Tuning a helical minibinder against a cupin domain

The surface this binder covers is a patch of beta strands and adjoining loops on a cupin domain-containing protein from Pseudomonadota. It mixes glycines and alanines with an exposed tyrosine, a proline and several aspartates. The binder, an 81-residue minibinder, meets it with its second and third helices.

Target sequence: MSTQAGTILNGEGEVFANSHGSVERIVLHAGGSIARHNHPGQDVIVTVLSGGLDVVLDDGEKHPLYAGDTLAFNGRHYFAADATADTVAIHTTIRE

Starting binder: LEEAERLFREFQEEIRRMLEEGGGTVEEYRMVMRDKMMEIIAALRRMLEEDPDFTEEEMREIANKYHRLMAEYLEEVLAQQ

Predicted structure:
């Protein structure tokens, strides 16, 4: 059946990617982490759907995010995060 | 377990102290919660390394319990502020 215009995705991993950017669904267990990295040439948006995510930018600026919170930043900054609870988040990059 | 319960009580005490001093912003309360949750996570990670009977599932259950308890406490505080 090829009549659907959209797709529901509820698992961990890539939701969408093209030449303009990407969307990824991140699932972390409490105590899990996202390794330090950056996305030069891109803007980054992180939205927490559930749980808690302690975000650190450039090894210094701290942004504790909880359900419903969104953090936006320039991808030149280094991003790392620790989950303080079982967490689901959406990570979006947009090419400048 | 006893350390997590102590850290939760310390969280409540610090929030109450902030209220007595005229209250804080949501961001300030969330930072207190973040600091205490990170201490709980650190303690649980040490237990994983030191106690062969302690499991990652148990760590997750305890972390999720205290995250919920702290979030519920802040919701109560903010509703009364």
């Amino acid at each position: 059946m090829s009549t659907q215009a959209g797709t529901i995705l509820n698992g961990e991993g890539e939701v969408f990617a093209n030449s303009h950017g990407s969307v990824e669904r991140i699932v972390l267990h409490a105590g899990g982490s996202i390794a330090r990295h950056n996305h030069p040439g891109q803007d980054v948006i992180v939205t927490v759907l559930s749980g808690g995510l302690d975000v650190v930018l450039d090894d210094g600026e701290k942004h504790p995010l909880y359900a419903g919170d969104t953090l936006a930043f320039n991808g030149r900054h280094y991003f790392a995060a620790d989950a303080t609870a079982d967490t689901v988040a959406i990570h979006t990059t947009i090419r400048e | 377990l006893e350390e997590a319960e102590r850290l939760f009580r310390e969280f409540q005490e610090e929030i109450r102290r902030m209220l007595e001093e005229g209250g804080g912003t949501v961001e300030e309360y969330r930072m207190v919660m973040r600091d205490k949750m990170m201490e709980i996570i650190a303690a649980l990670r040490r237990m994983l390394e030191e106690d062969p009977d302690f499991t990652e599932e148990e760590m997750r259950e305890i972390a999720n319990k205290y995250h919920r308890l702290m979030a519920e406490y802040l919701e109560e505080v903010l509703a009364q502020q």

The structures and binding effects here all come from prediction, so they are plausible estimates and not measurements. Each candidate mutates the baseline, meaning the best binder so far, and is compared with it.

The first candidate is R45M. The binder's Arg45, on helix 2, hydrogen bonds to the backbone of target Gly31. The mutant is predicted to bind far worse, and it cannot be placed reliably on the target. Methionine is long but has no side-chain donor to offer a backbone oxygen, which may explain the loss.

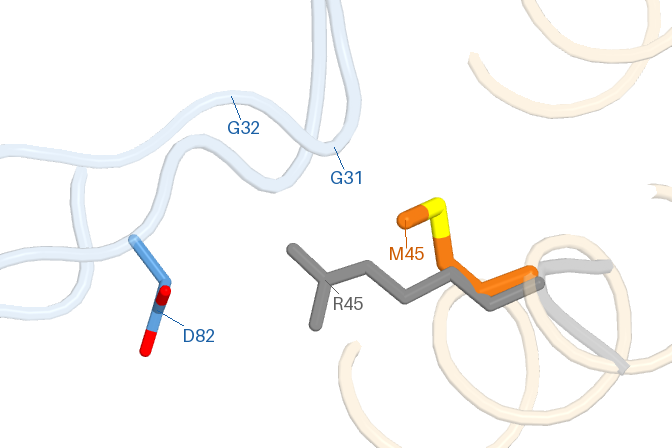
R45M overlaid on the baseline's pose near Gly31, Gly32 and Asp82, with the old side chain gray, the new one orange and target residues blue. Dashes in these pictures mark polar contacts in a single prediction; a bond that most other predictions lack is treated as absent in the text.

A63S changes an alanine on helix 3 that only grazes target Ala30 and Thr84. Predicted affinity decreases sharply, and the binding geometry becomes uncertain. Such light contacts do not explain so large an effect, though serine is less favorable in a helix and its hydroxyl may lack a partner here.

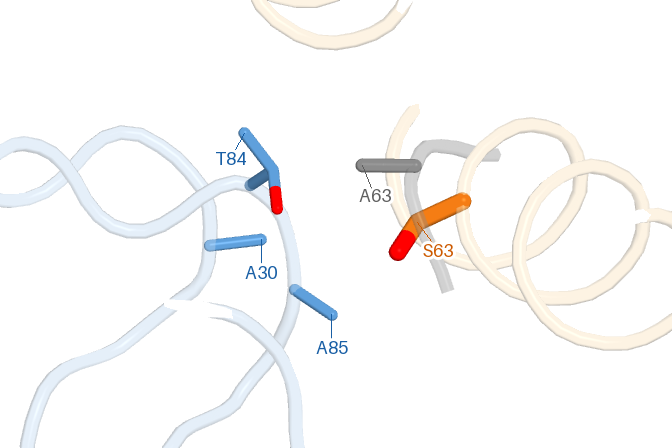
A63S overlaid on the baseline's pose beside target Ala30, Thr84 and Ala85.

A71R replaces another helix 3 alanine, one with no lasting contact with the target. This is expected to help. Arg71 reaches target Tyr66, probably extending the interface by laying its long side chain against the ring. Elsewhere, binder Met31 picks up target Lys62, while binder Met38 lets go of target Thr84. A71R joins the baseline.

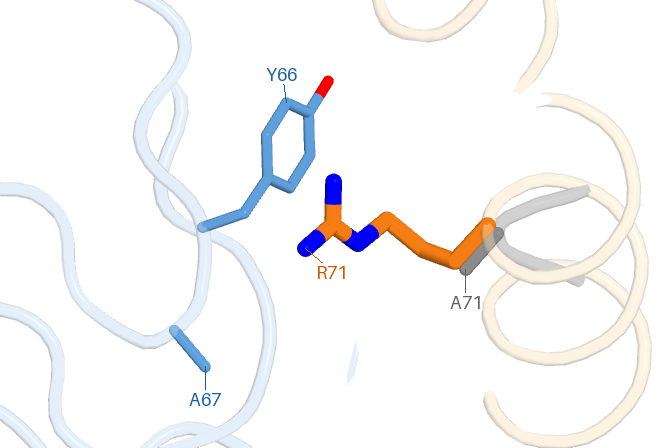
A71R with target Tyr66 and Ala67.

R30Y alters a helix 2 arginine that rests against target Tyr66, hydrogen bonds to it through the backbone and forms a salt bridge with target Asp69. The candidate is predicted to bind much worse, with no dependable placement. Tyrosine cannot supply a positive charge for the aspartate, a likely cause.

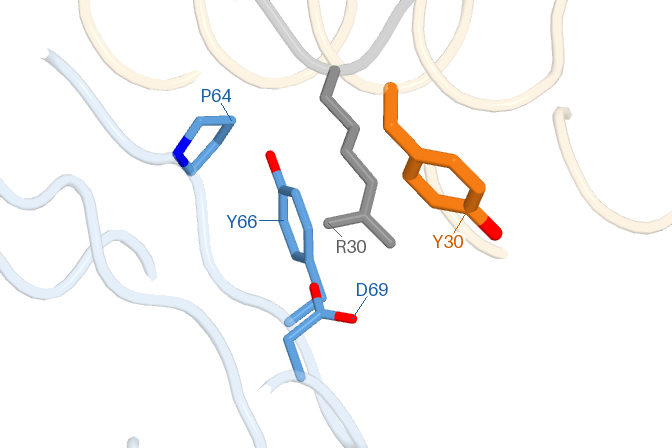
R30Y with target Pro64, Tyr66 and Asp69.

R30F puts phenylalanine in place of the same arginine between target Tyr66 and Asp69. Predicted affinity falls steeply. Phe30 still touches Tyr66, but the salt bridge and backbone hydrogen bond are gone, and binder Arg71 loses Tyr66. Binder Arg45 gains a salt bridge with target Asp82, yet neither this nor the ring contact appears to compensate.

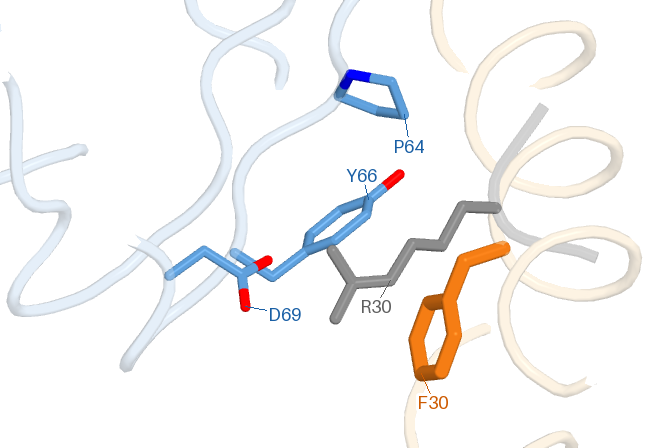
R30F with target Pro64, Tyr66 and Asp69.

Next is R34L, on helix 2. Arg34 lies across target Asp54, Lys62 and Pro64, pairing with the aspartate while sitting close to the like-charged lysine. The mutation is expected to hurt badly. Leucine touches the same residues but makes no salt bridge, suggesting that nonpolar contact alone is insufficient here, even with the repulsion removed.

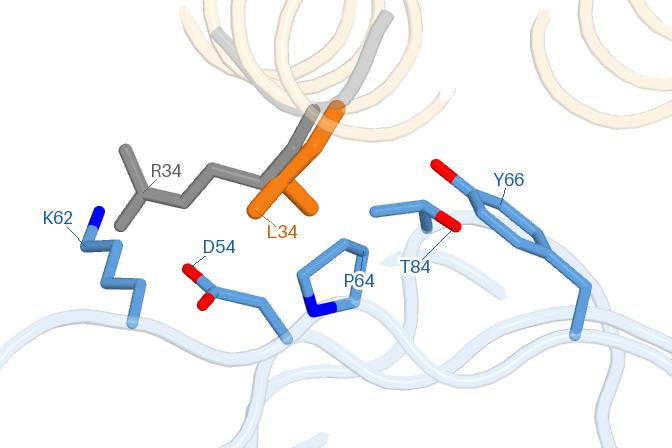
R34L with target Asp54, Lys62 and Pro64.

One candidate combines M31Q, R34M, A63M and R71D. In the baseline, Met31 touches target Lys62 and Pro64, Arg34 pairs with target Asp54, Ala63 brushes target Ala30 and Thr84, and Arg71 leans on target Tyr66. The combination is predicted to bind far worse.

Gln31 keeps only Pro64, Met34 reaches Tyr66 and Thr84 but forfeits the salt bridge, Met63 presses against target Ala30, Gly31 and Thr84, and Asp71 makes no lasting contact. Binder Arg60 also loses its salt bridge to target Asp86. Lost charge pairs may matter, but no single mutation can be blamed.

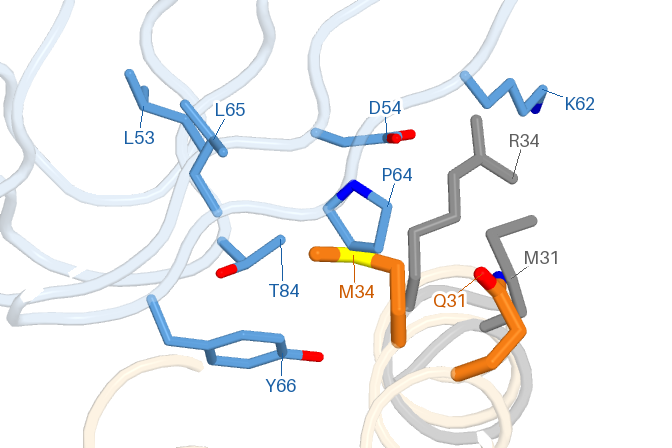
R34M and M31Q with target Asp54, Lys62, Pro64, Tyr66 and Thr84.

M38K changes a helix 2 methionine that sits against target Asp82. Predicted affinity increases. Lys38 forms salt bridges with both target Asp54 and Asp82, so a positive charge seems to suit this acidic spot better than a neutral side chain does. The baseline now carries A71R and M38K.

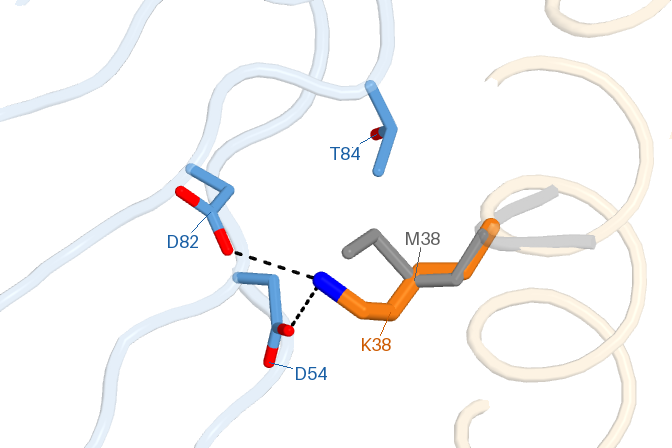
M38K with target Asp54, Asp82 and Thr84.

A63Q returns to the alanine that lightly contacts target Ala30 and Thr84. It is expected to hurt substantially, and the prediction settles on no clear arrangement. Together with serine, this suggests a site that tolerates little added size or polarity.

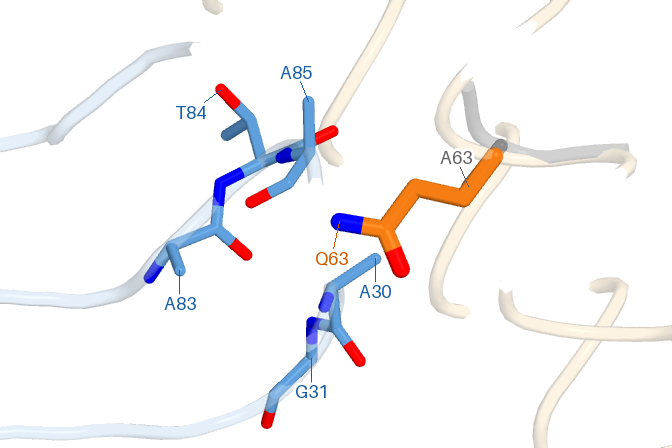
A63Q overlaid on the baseline's pose near target Ala30, Gly31 and Thr84.

H67G removes the side chain of a helix 3 histidine nestled among target Gly51, Tyr66 and Ala85. The candidate is predicted to bind much worse and has no trustworthy placement. Glycine would leave that space empty and could also loosen the helix.

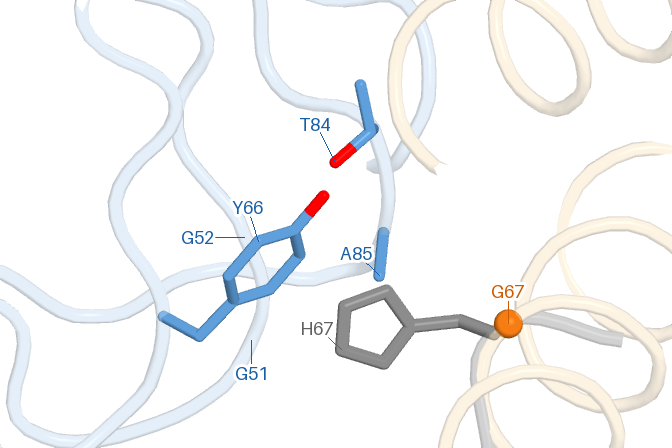
H67G with target Gly51, Tyr66 and Ala85.

R34E reverses the charge of the arginine that pairs with target Asp54 beside Lys62 and Pro64. Predicted affinity drops a long way. Glu34 hydrogen bonds to target Tyr66 and Thr84, but it gives up Lys62 and Pro64 and brings a negative charge close to Asp54. Trading attraction for repulsion probably outweighs the new bonds.

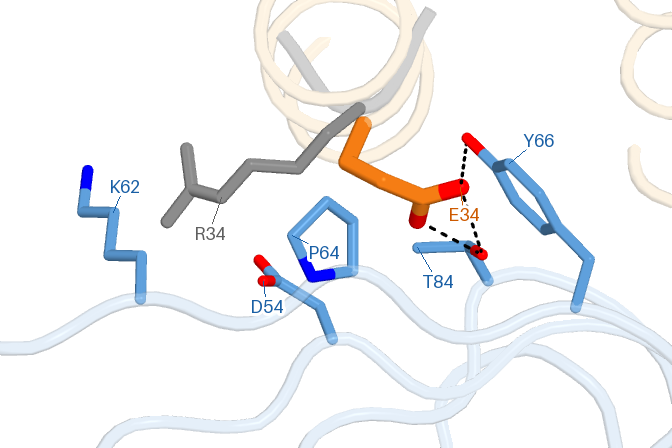
R34E with target Asp54, Lys62, Pro64, Tyr66 and Thr84.

In R30I, the outgoing arginine contacts target Tyr66 and Asp69 as before, and in this baseline also hydrogen bonds to the backbone of target Pro64. The change is expected to hurt greatly, leaving the binder's position unresolved. Like the aromatic replacements, isoleucine has no charge to offer Asp69.

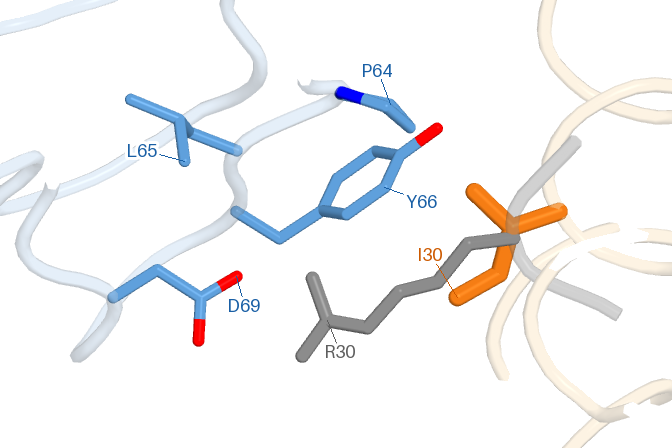
R30I with target Pro64, Tyr66 and Asp69.

R30K swaps that arginine, with its links to target Pro64, Tyr66 and Asp69, for lysine. This candidate is predicted to bind better. Lys30 keeps the salt bridge and the Tyr66 contacts, though not the bond to Pro64. Binder Arg34 gains a backbone hydrogen bond to Tyr66, and binder Ile41 gains contact with target Thr84. Positive charge appears to be the requirement, although the contacts do not clearly show why lysine beats arginine. R30K is carried forward.

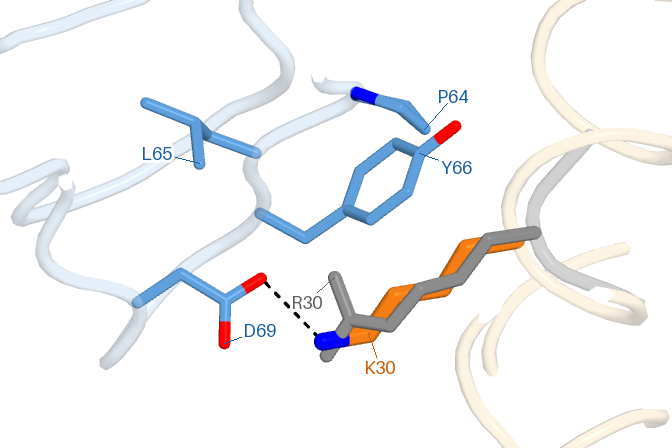
R30K with target Pro64, Tyr66 and Asp69.

F11Y, I41L, R45K and A63V come together. Phe11, on helix 1, has no regular target contact, Ile41 touches target Thr84, Arg45 rests on target Gly31 and bonds to its backbone, and Ala63 skims target Ala30 and Thr84. Predicted affinity decreases greatly.

Tyr11 stays off the interface, Leu41 spreads over target Ala30, Gly31 and Thr84, Val63 meets Ala30, and Lys45 only brushes Gly31. The lost hydrogen bond and extra bulk at position 63 echo earlier candidates, but their effects cannot be separated.

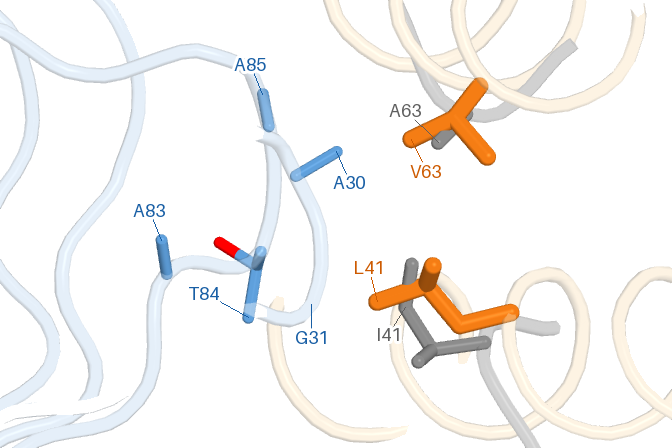
I41L and A63V with target Ala30, Gly31 and Thr84.

Another set is L1N, E20A, M31Q and R34Y. Leu1 and Glu20 have no persistent target contacts. Met31 touches target Lys62 and Pro64, as does Arg34, which also pairs with target Asp54 and makes a backbone hydrogen bond to target Tyr66. The set is predicted to bind better.

Asn1 and Ala20 remain off the interface, while Gln31 adds a hydrogen bond to Asp54. Tyr34 covers target Gly52, Leu53, Asp54, Pro64, Leu65 and Thr84 and hydrogen bonds to the Leu65 backbone. Glycine leaves room for a flat ring, and binder Lys38 may make the arginine's charge dispensable. There are apparent costs: binder Asp35 now lies near Asp54, and binder His67 loses its packing against target Gly51 and Tyr66. No mutation can take sole credit, and all four enter the baseline.

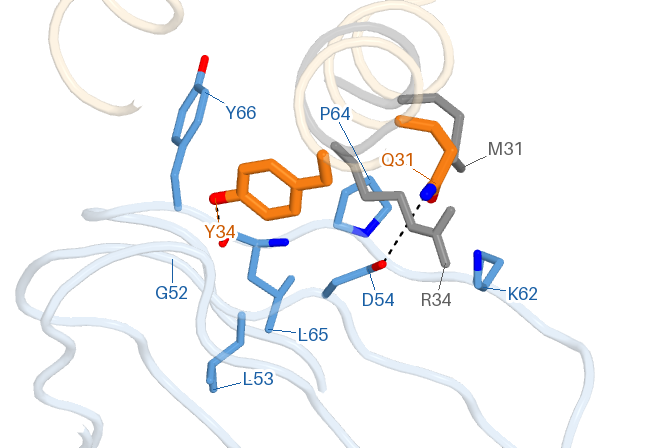
R34Y and M31Q with target Gly52, Leu53, Asp54, Lys62, Pro64 and Leu65.

R60F replaces a helix 3 arginine that lies against target His29 and forms a salt bridge with target Asp86. It is expected to hurt severely, and no reliable complex emerges. Phenylalanine might sit against a histidine, but it cannot pair with the aspartate, which is probably the greater need.

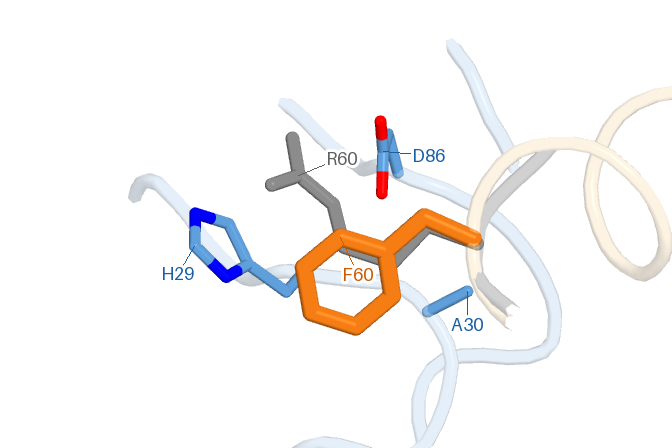
R60F overlaid on the baseline's pose near target His29, Ala30 and Asp86.

Y34H, R45S, A63Y and R71M form one candidate. Tyr34 spans the target strands around Gly52 and Leu65, Arg45 bonds to target Gly31, and Ala63 grazes target Ala30 and Thr84. Arg71 touches target Tyr66 and Ala67 and now hydrogen bonds to the Ala67 backbone. The candidate is predicted to bind far worse, with its placement in doubt. Several backbone hydrogen bonds are put at risk and a large ring replaces an alanine, so the cause cannot be assigned.

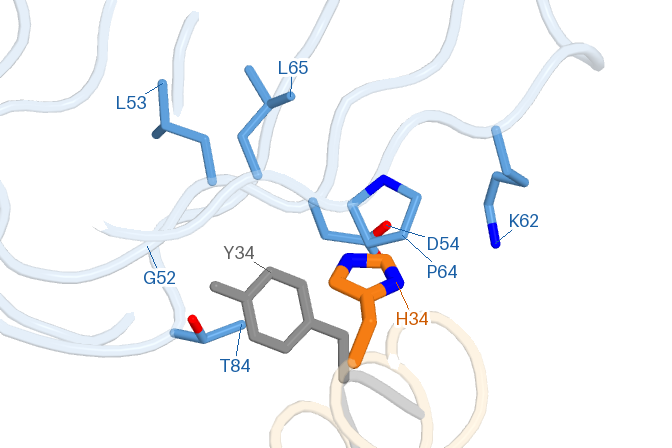
Y34H overlaid on the baseline's pose near target Gly52, Asp54, Pro64 and Leu65.

H67L changes the histidine, which in this baseline hydrogen bonds to target Thr84 and the backbone of target Gly51 while touching target Ala85. Predicted affinity decreases sharply, and the docking is uncertain. Leucine offers bulk but neither hydrogen bond, so filling the space is apparently not enough.

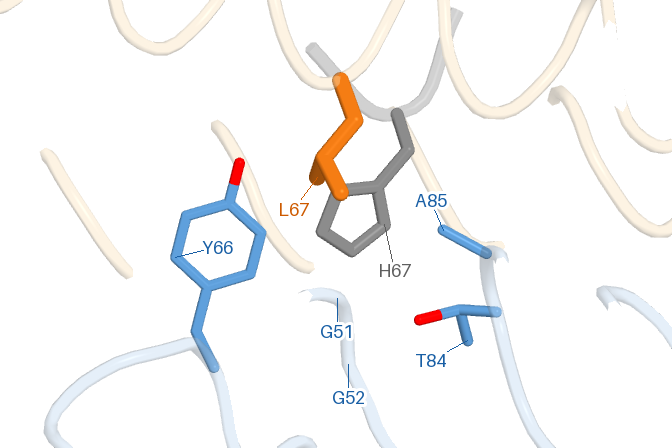
H67L with target Gly51, Thr84 and Ala85.

H67N puts asparagine at the same site among target Gly51, Thr84 and Ala85. The mutant is predicted to bind much worse, again without a dependable placement. Asparagine can donate and accept hydrogen bonds, but it may lack the reach and shape of histidine's ring.

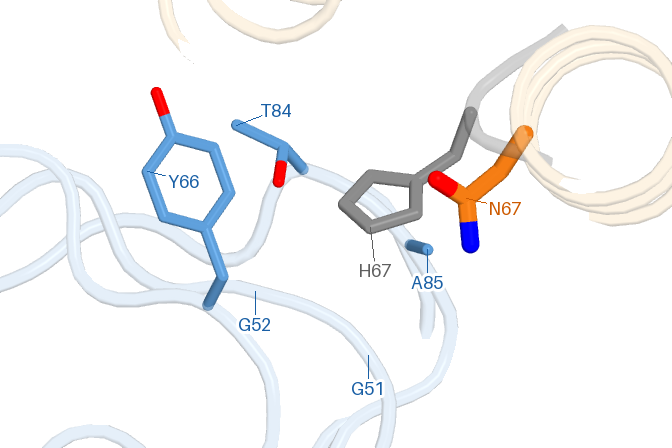
H67N with target Gly51, Thr84 and Ala85.

The best design overall carries L1N, E20A, R30K, M31Q, R34Y, M38K and A71R. It is predicted to bind far better than the start, and its interface is modelled with confidence.

Final binder: NEEAERLFREFQEEIRRMLAEGGGTVEEYKQVMYDKMKEIIAALRRMLEEDPDFTEEEMREIANKYHRLMREYLEEVLAQQ

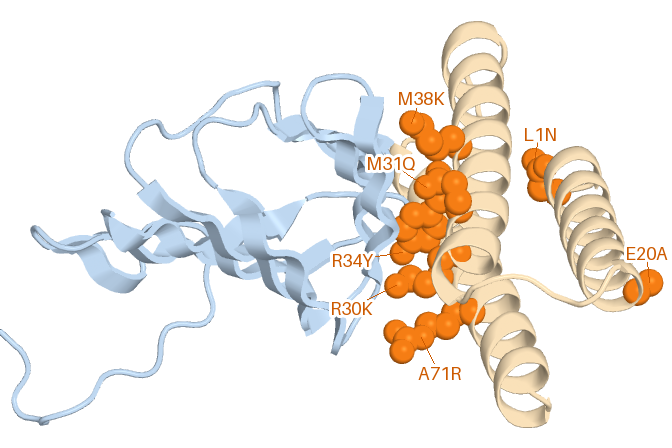
The final complex, with the target pale blue, the binder pale orange and side chains that differ from the start as orange spheres.

The predictions favor positive side chains facing the target's aspartates: binder Lys30 for Asp69, Lys38 for Asp54 and Asp82, and Arg60 for Asp86. They also favor side chains that reach the target's backbone, with binder Arg45 at Gly31, His67 at Gly51 and Arg71 at Ala67, beside Tyr66. In the middle, binder Tyr34 lies across the strands with Gln31 nearby, a pairing supported only as part of a larger set. Binder Met33, Met37, Ile41 and Asn64 complete the interface, though none is tested alone.

The predictions argue against uncharged replacements at binder positions 30 and 60, methionine at 45, and leucine or glutamate at 34. They favor keeping alanine at 63 and histidine at 67, where even serine and asparagine, respectively, are expected to hurt badly.